# Nanobody design against a TadE-like protein from Frankiaceae

The nanobody covers two helical stretches of this TadE-like protein and the short loop between them. Alanine and glycine make up much of this surface, alongside larger hydrophobic residues and a few polar and acidic ones.

Target: MLLVVIQFALWAHASHVAASAARGGADAARVYGAAPTAGDDAARLILAQLGGTVLTGTGVQLDRRPETVTVTVTGNAVSLLPGISLPVTGHATGTLERPTP

Starting nanobody: QVQLQESGGGLVQAGGSLRLSCAASGTTFDSVQSGWYRQAPGKQREWVAGINFNGNPNYADFVKGRFTISRDNAKNTVFLQMNSLKPEDTAVYYCNRLVFLGGRLQEPWGKGTQVTVSS

All structures and outcomes here are computed predictions, with no assay behind them. Numbering is sequential along each chain and follows no antibody scheme. Every change is made in the binder, and each candidate is compared with its parent, the best design so far.

## Tryptophan in place of Gln33, methionine in place of Asn58, glutamine in place of Leu105

In this variant, the predicted interaction with the target is weakened. The parent's Gln33 hydrogen-bonds to the backbone of target Gly33 and Ala35, its Asn58 grazes the same loop, and its Leu105 rests on target Asp27 and Ala28. The candidate has no reliable pose, and the three effects cannot be separated.

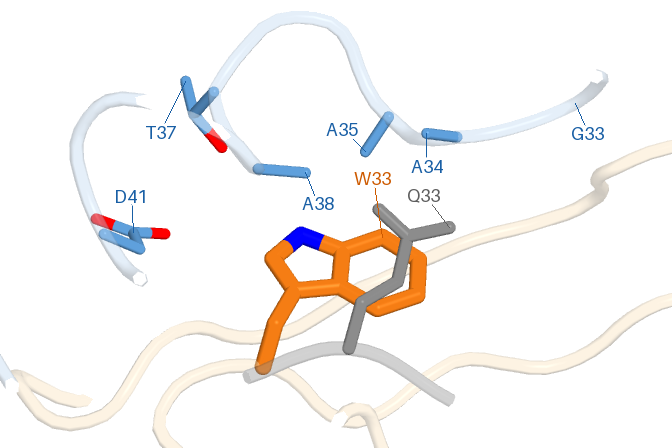
Tryptophan in place of Gln33 near target Gly33, Ala34 and Ala35, with the old side chain gray, the new one orange and target residues blue. These views use one predicted model apiece and draw its polar contacts as dashes; a bond that most other predictions lack is treated as absent in the text.

## Glycine in place of Asp30

The binding prediction for glycine here falls below the parent's. Asp30, in CDR1, touches target Leu45 and hydrogen-bonds to target Gln49. No dependable pose emerges, but glycine has no side chain for either contact and may also loosen the loop.

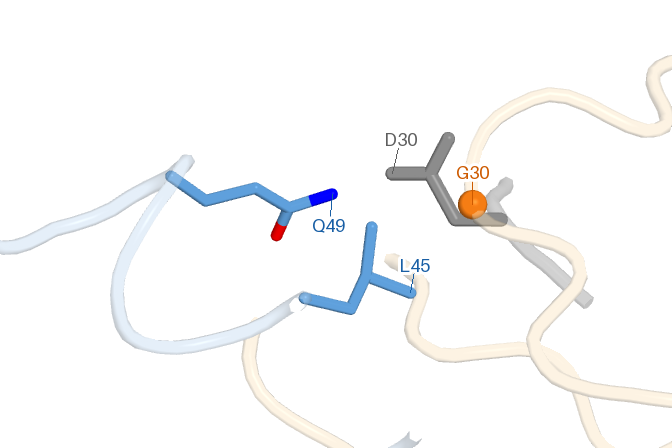
Glycine in place of Asp30 near target Leu45 and Gln49.

## Serine in place of Asp30, isoleucine in place of Leu105, alanine in place of Glu107

Our model suggests that these changes hinder recognition of the target. Alanine removes the binder's negative charge near target Glu97, which should help, but serine may be too short to replace Asp30's contacts. With the pose uncertain, the cause remains open.

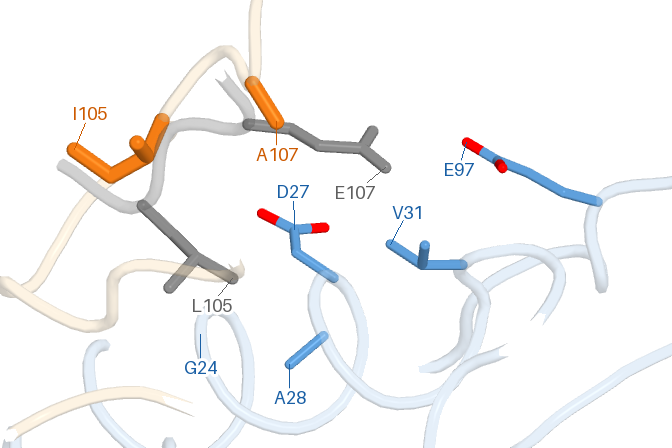
Isoleucine in place of Leu105 and alanine in place of Glu107, overlaid on the parent's pose near target Asp27, Ala28 and Glu97.

## Phenylalanine in place of Asp30, asparagine in place of Leu105, leucine in place of Glu107

With these changes, the modelled interaction is weakened and no clear pose is found. Two acidic side chains become hydrophobic, while the leucine lying against target Ala28 gives way to a polar amide. Any of the three could be responsible.

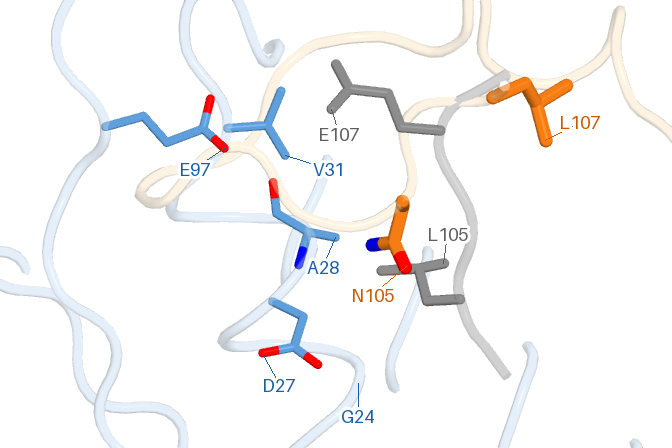
Asparagine in place of Leu105 and leucine in place of Glu107, overlaid on the parent's pose near target Asp27, Ala28 and Glu97.

## Isoleucine in place of Asp30, Leu105 and Glu107

Predicted binding improves with the three isoleucines, and this candidate becomes the parent. Ile30 gives up a hydrogen bond but lies against target Leu45 and Gln49. Ile105 meets target Gly24 and Asp27, and Ile107 trades a like-charge approach to target Glu97 for contact with target Val31. Hydrophobic packing plausibly explains the gain, though no single change can take the credit.

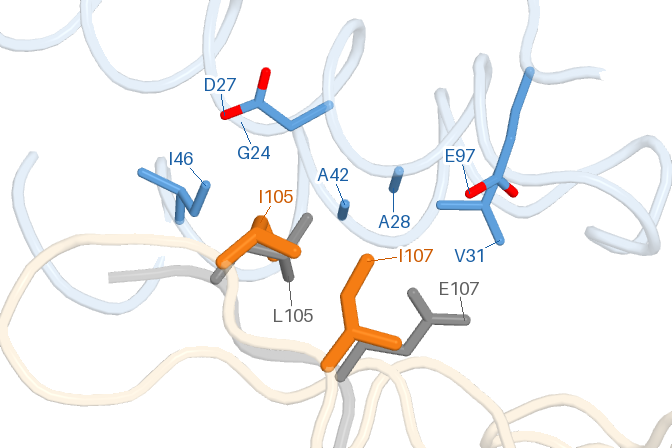
Isoleucine in place of Leu105 and Glu107 near target Gly24, Asp27, Val31 and Glu97.

## Glycine in place of Ile105

Our model suggests that glycine here greatly hinders recognition. The parent's Ile105 covers target Gly24 and Asp27, and the candidate has no trustworthy pose. A helix face at a glycine leaves room that the binder probably needs a side chain to fill.

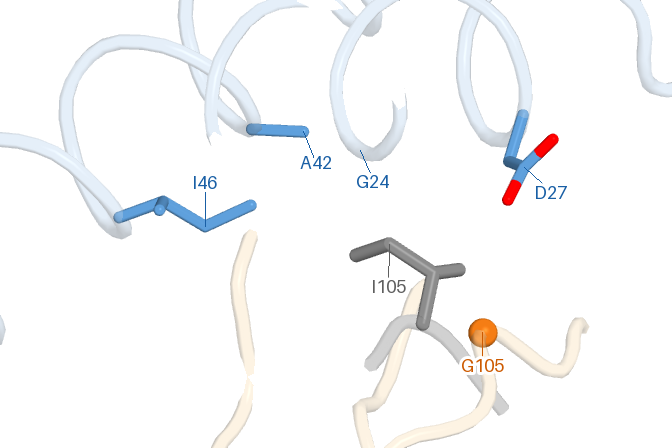
Glycine in place of Ile105 near target Gly24 and Asp27.

## Glutamine in place of Asn58

In the glutamine variant, the computed interaction is weakened. Like asparagine, the longer amide only brushes target Ala35 and Pro36, now also reaching Thr37. Binder Gln33 gains contact with target Ala38, but framework Tyr37 and Trp47 lose hydrogen bonds to the target loop's backbone, which may account for the decline.

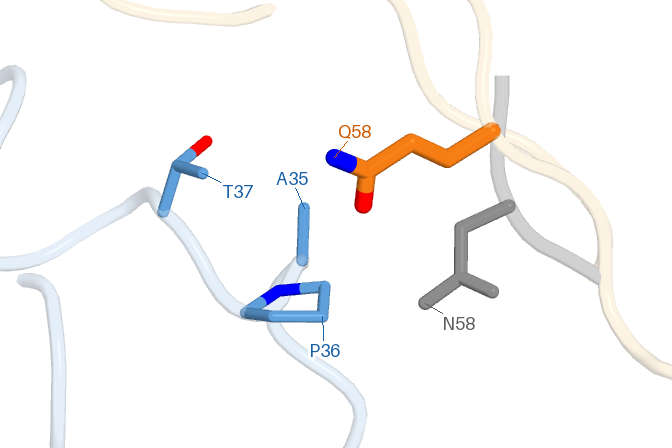
Glutamine in place of Asn58 near target Ala35, Pro36 and Thr37.

## Isoleucine in place of Val32

The binding prediction worsens with isoleucine here. The parent's Val32 sits against target Asp41 and Ala42. An extra carbon might fit this spot awkwardly, but there is no firm pose to show how.

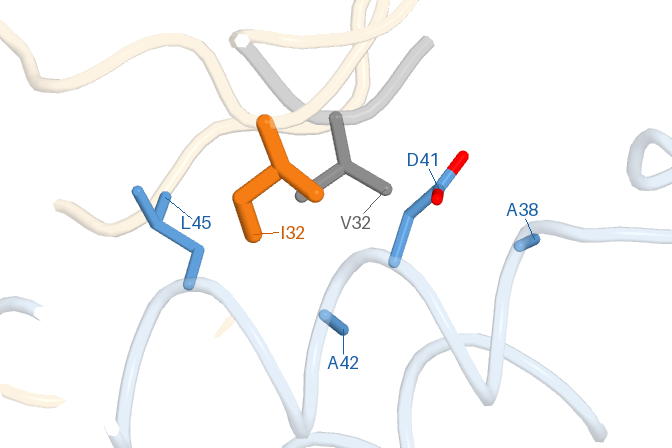
Isoleucine in place of Val32 near target Asp41 and Ala42.

## Phenylalanine in place of Asn58

Our model suggests that phenylalanine greatly enhances recognition, and it is carried forward. Where asparagine hardly touches the target, the ring lies on target Ala34 and Ala35, a flat, nonpolar patch likely to suit it. Binder Gln33 gains a hydrogen bond to the backbone of target Gly33, while binder Trp47 loses one and binder Val32 leaves target Asp41.

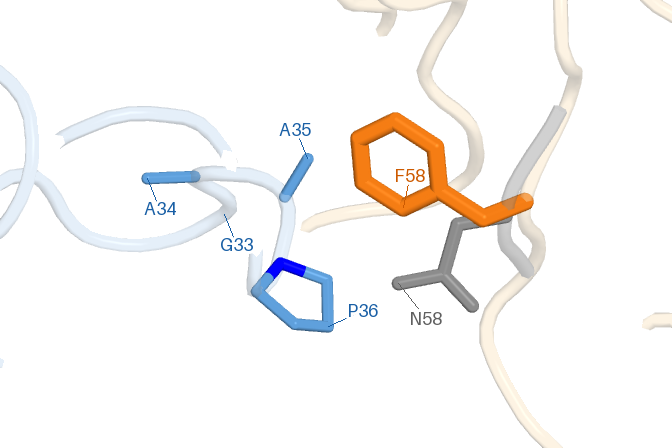
Phenylalanine in place of Asn58 near target Ala34 and Ala35.

## Glutamate in place of Ile107

Restoring glutamate sharply weakens the predicted interaction and leaves the pose unresolved. This reversal isolates one of the three earlier isoleucines and shows that it matters. Glutamate is a poor partner for target Val31 and presumably brings back repulsion from target Glu97.

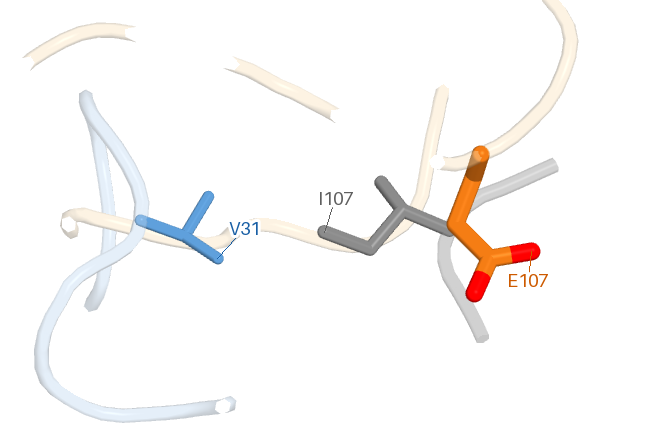
Glutamate in place of Ile107, overlaid on the parent's pose near target Val31.

## Valine in place of Phe58

Predicted binding with valine is far below the parent's. The smaller side chain contacts target Pro36 instead of Ala34 and Ala35. Binder Gln33 shifts toward target Thr37 and Ala38, losing both backbone hydrogen bonds. Hydrophobicity alone seems insufficient at position 58, where the ring's breadth may steady the whole loop contact.

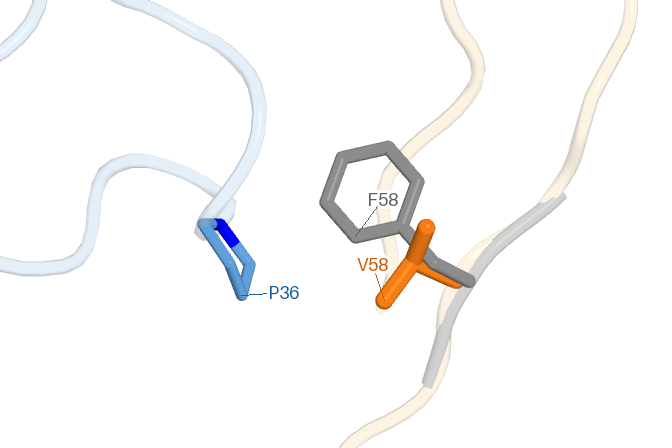
Valine in place of Phe58 near target Pro36, with the parent laid onto the candidate's pose.

## Isoleucine in place of Leu98

Our model suggests that this isoleucine enhances recognition, making the candidate the new parent. Both isomers contact target Ala28 and Val31, but binder Ile105 now reaches target Ala28 too. The different branching may let CDR3 settle more closely onto the helix.

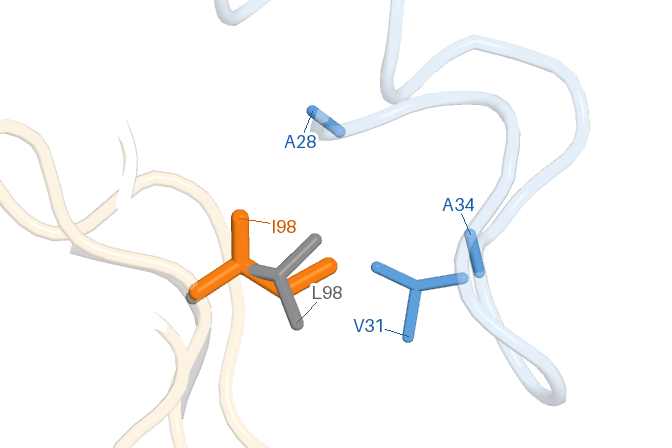
Isoleucine in place of Leu98 near target Ala28 and Val31.

## Isoleucine in place of Gln33

In this variant, the modelled interaction is much weaker. Isoleucine touches target Ala38 but cannot make glutamine's hydrogen bonds to the backbone of target Gly33 and Ala35, the likely cause of the drop. Binder Trp47 also loses contact with target Tyr32, and new contacts from binder Val32 and Asn52 do not compensate.

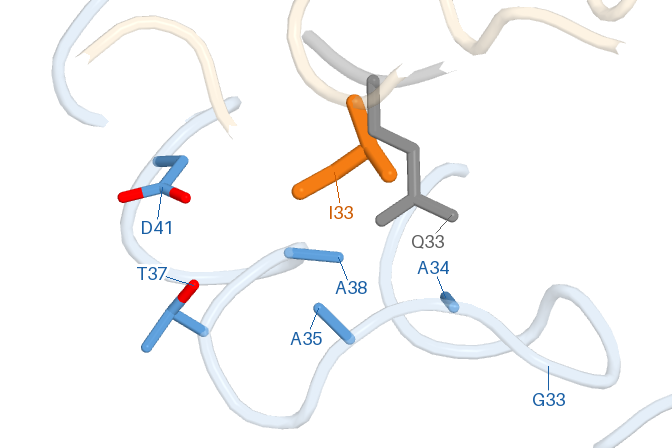
Isoleucine in place of Gln33 near target Gly33, Ala35 and Ala38.

## Glutamine in place of Asn52

Predicted binding with glutamine is about the same, so the parent stays. Asn52 skims target Thr37 and Asp41, whereas glutamine contacts target Ala35 and hydrogen-bonds to Thr37. Binder Ile105 meanwhile slips off target Ala28, perhaps cancelling the benefit.

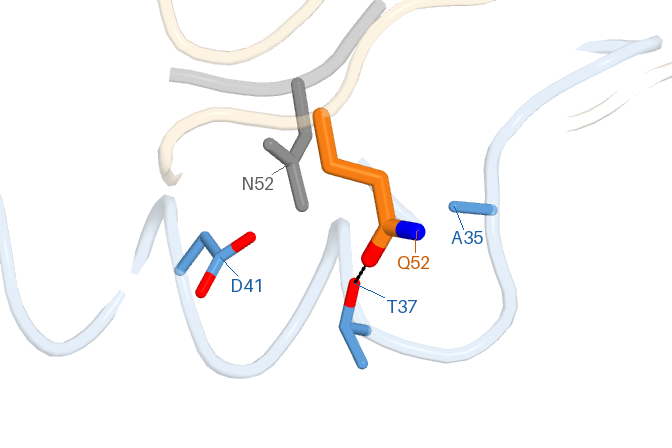
Glutamine in place of Asn52 near target Ala35, Thr37 and Asp41.

## Alanine in place of Ile30, tryptophan in place of Gln33, histidine in place of Phe53

Our model suggests that this combination hinders recognition. Ala30 keeps target Leu45 but loses Gln49, and His53 keeps target Asp41 but loses Leu45. Trp33 covers target Gly33 through Ala35 without glutamine's hydrogen bonds. Each change gives something up, so the decline cannot be assigned to one.

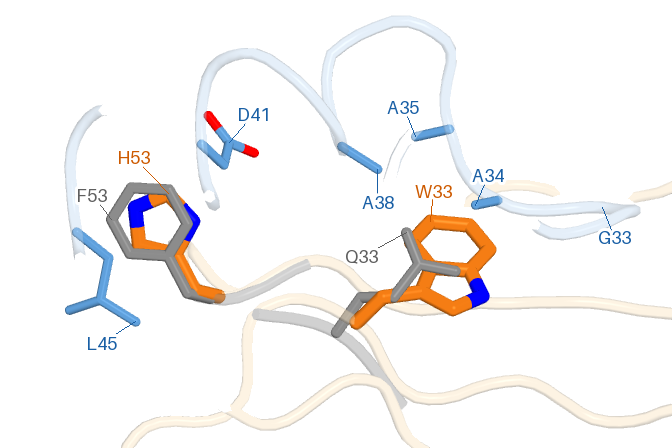
Tryptophan in place of Gln33 and histidine in place of Phe53 near target Gly33, Ala35, Asp41 and Leu45.

## Lysine in place of Gln33

In the lysine variant, the predicted interaction is severely weakened, with no convincing pose. Lysine can donate hydrogen bonds but cannot accept them, so it probably cannot reproduce the amide's pairing with the backbone of target Gly33 and Ala35. Its charge may also be costly to bury.

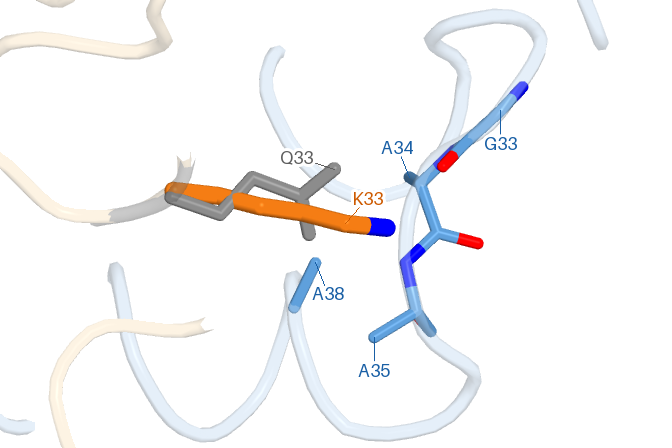
Lysine in place of Gln33, overlaid on the parent's pose near target Gly33, Ala34 and Ala35.

## Asparagine in place of Ser31, leucine in place of Val32, serine in place of Asn52

The binding prediction is essentially unchanged, and the parent is kept. Leu32 extends valine's contact with target Ala42 to Asp41 and Leu45, while binder Phe53 loses Leu45. Asn31 drops serine's faint touch on that same leucine, and Ser52 stays marginal. Leucine's fit in this combination suggests that size alone does not explain the earlier result with Ile32.

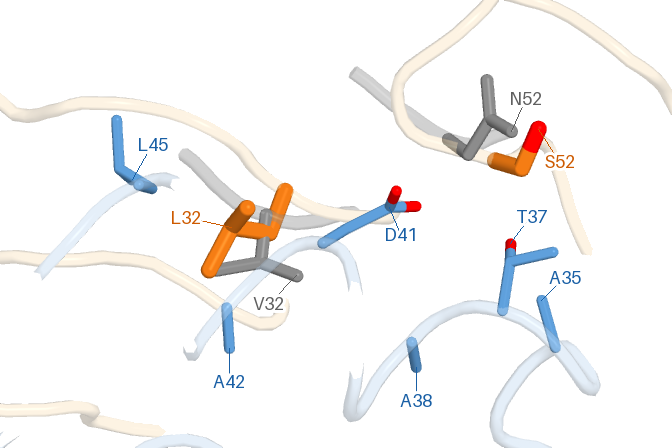
Leucine in place of Val32 and serine in place of Asn52 near target Thr37, Asp41, Ala42 and Leu45.

## The resulting design

The best design carries isoleucine in place of Asp30, Leu98, Leu105 and Glu107, and phenylalanine in place of Asn58. It is predicted to bind far better than the starting nanobody, with a confidently modelled interface.

Final nanobody: QVQLQESGGGLVQAGGSLRLSCAASGTTFISVQSGWYRQAPGKQREWVAGINFNGNPFYADFVKGRFTISRDNAKNTVFLQMNSLKPEDTAVYYCNRIVFLGGRIQIPWGKGTQVTVSS

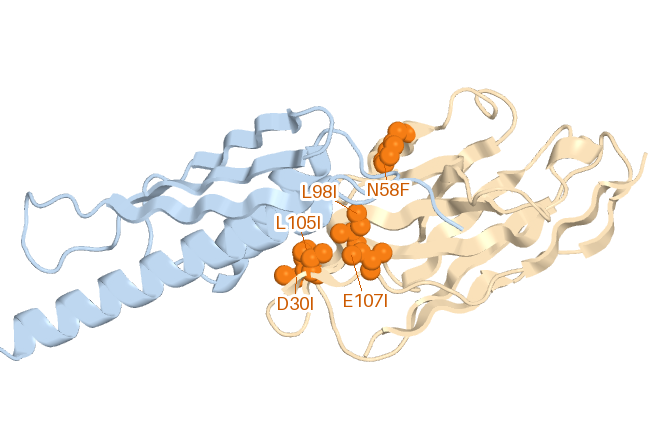
The whole final complex, with the target pale blue, the binder pale orange and side chains that differ from the start as orange spheres.

## What this target wants from a binder

The predictions favor hydrophobic cover for the helices. Binder isoleucines 98, 105 and 107 span target Gly24, Asp27, Ala28 and Val31. On the other helix, binder Ile30, Val32, Phe53 and Phe100 cover target Asp41, Ala42, Leu45, Ile46 and Gln49.

At the target's loop, they favor an aromatic ring at binder position 58 and glutamine at 33 for backbone hydrogen bonds, with framework Tyr37 and Trp47 holding target Tyr32. Binder position 52 appears more tolerant.

They disfavor glycine at binder positions 30 and 105, isoleucine at 32, isoleucine or lysine at 33, valine or an amide at 58, and glutamate at 107.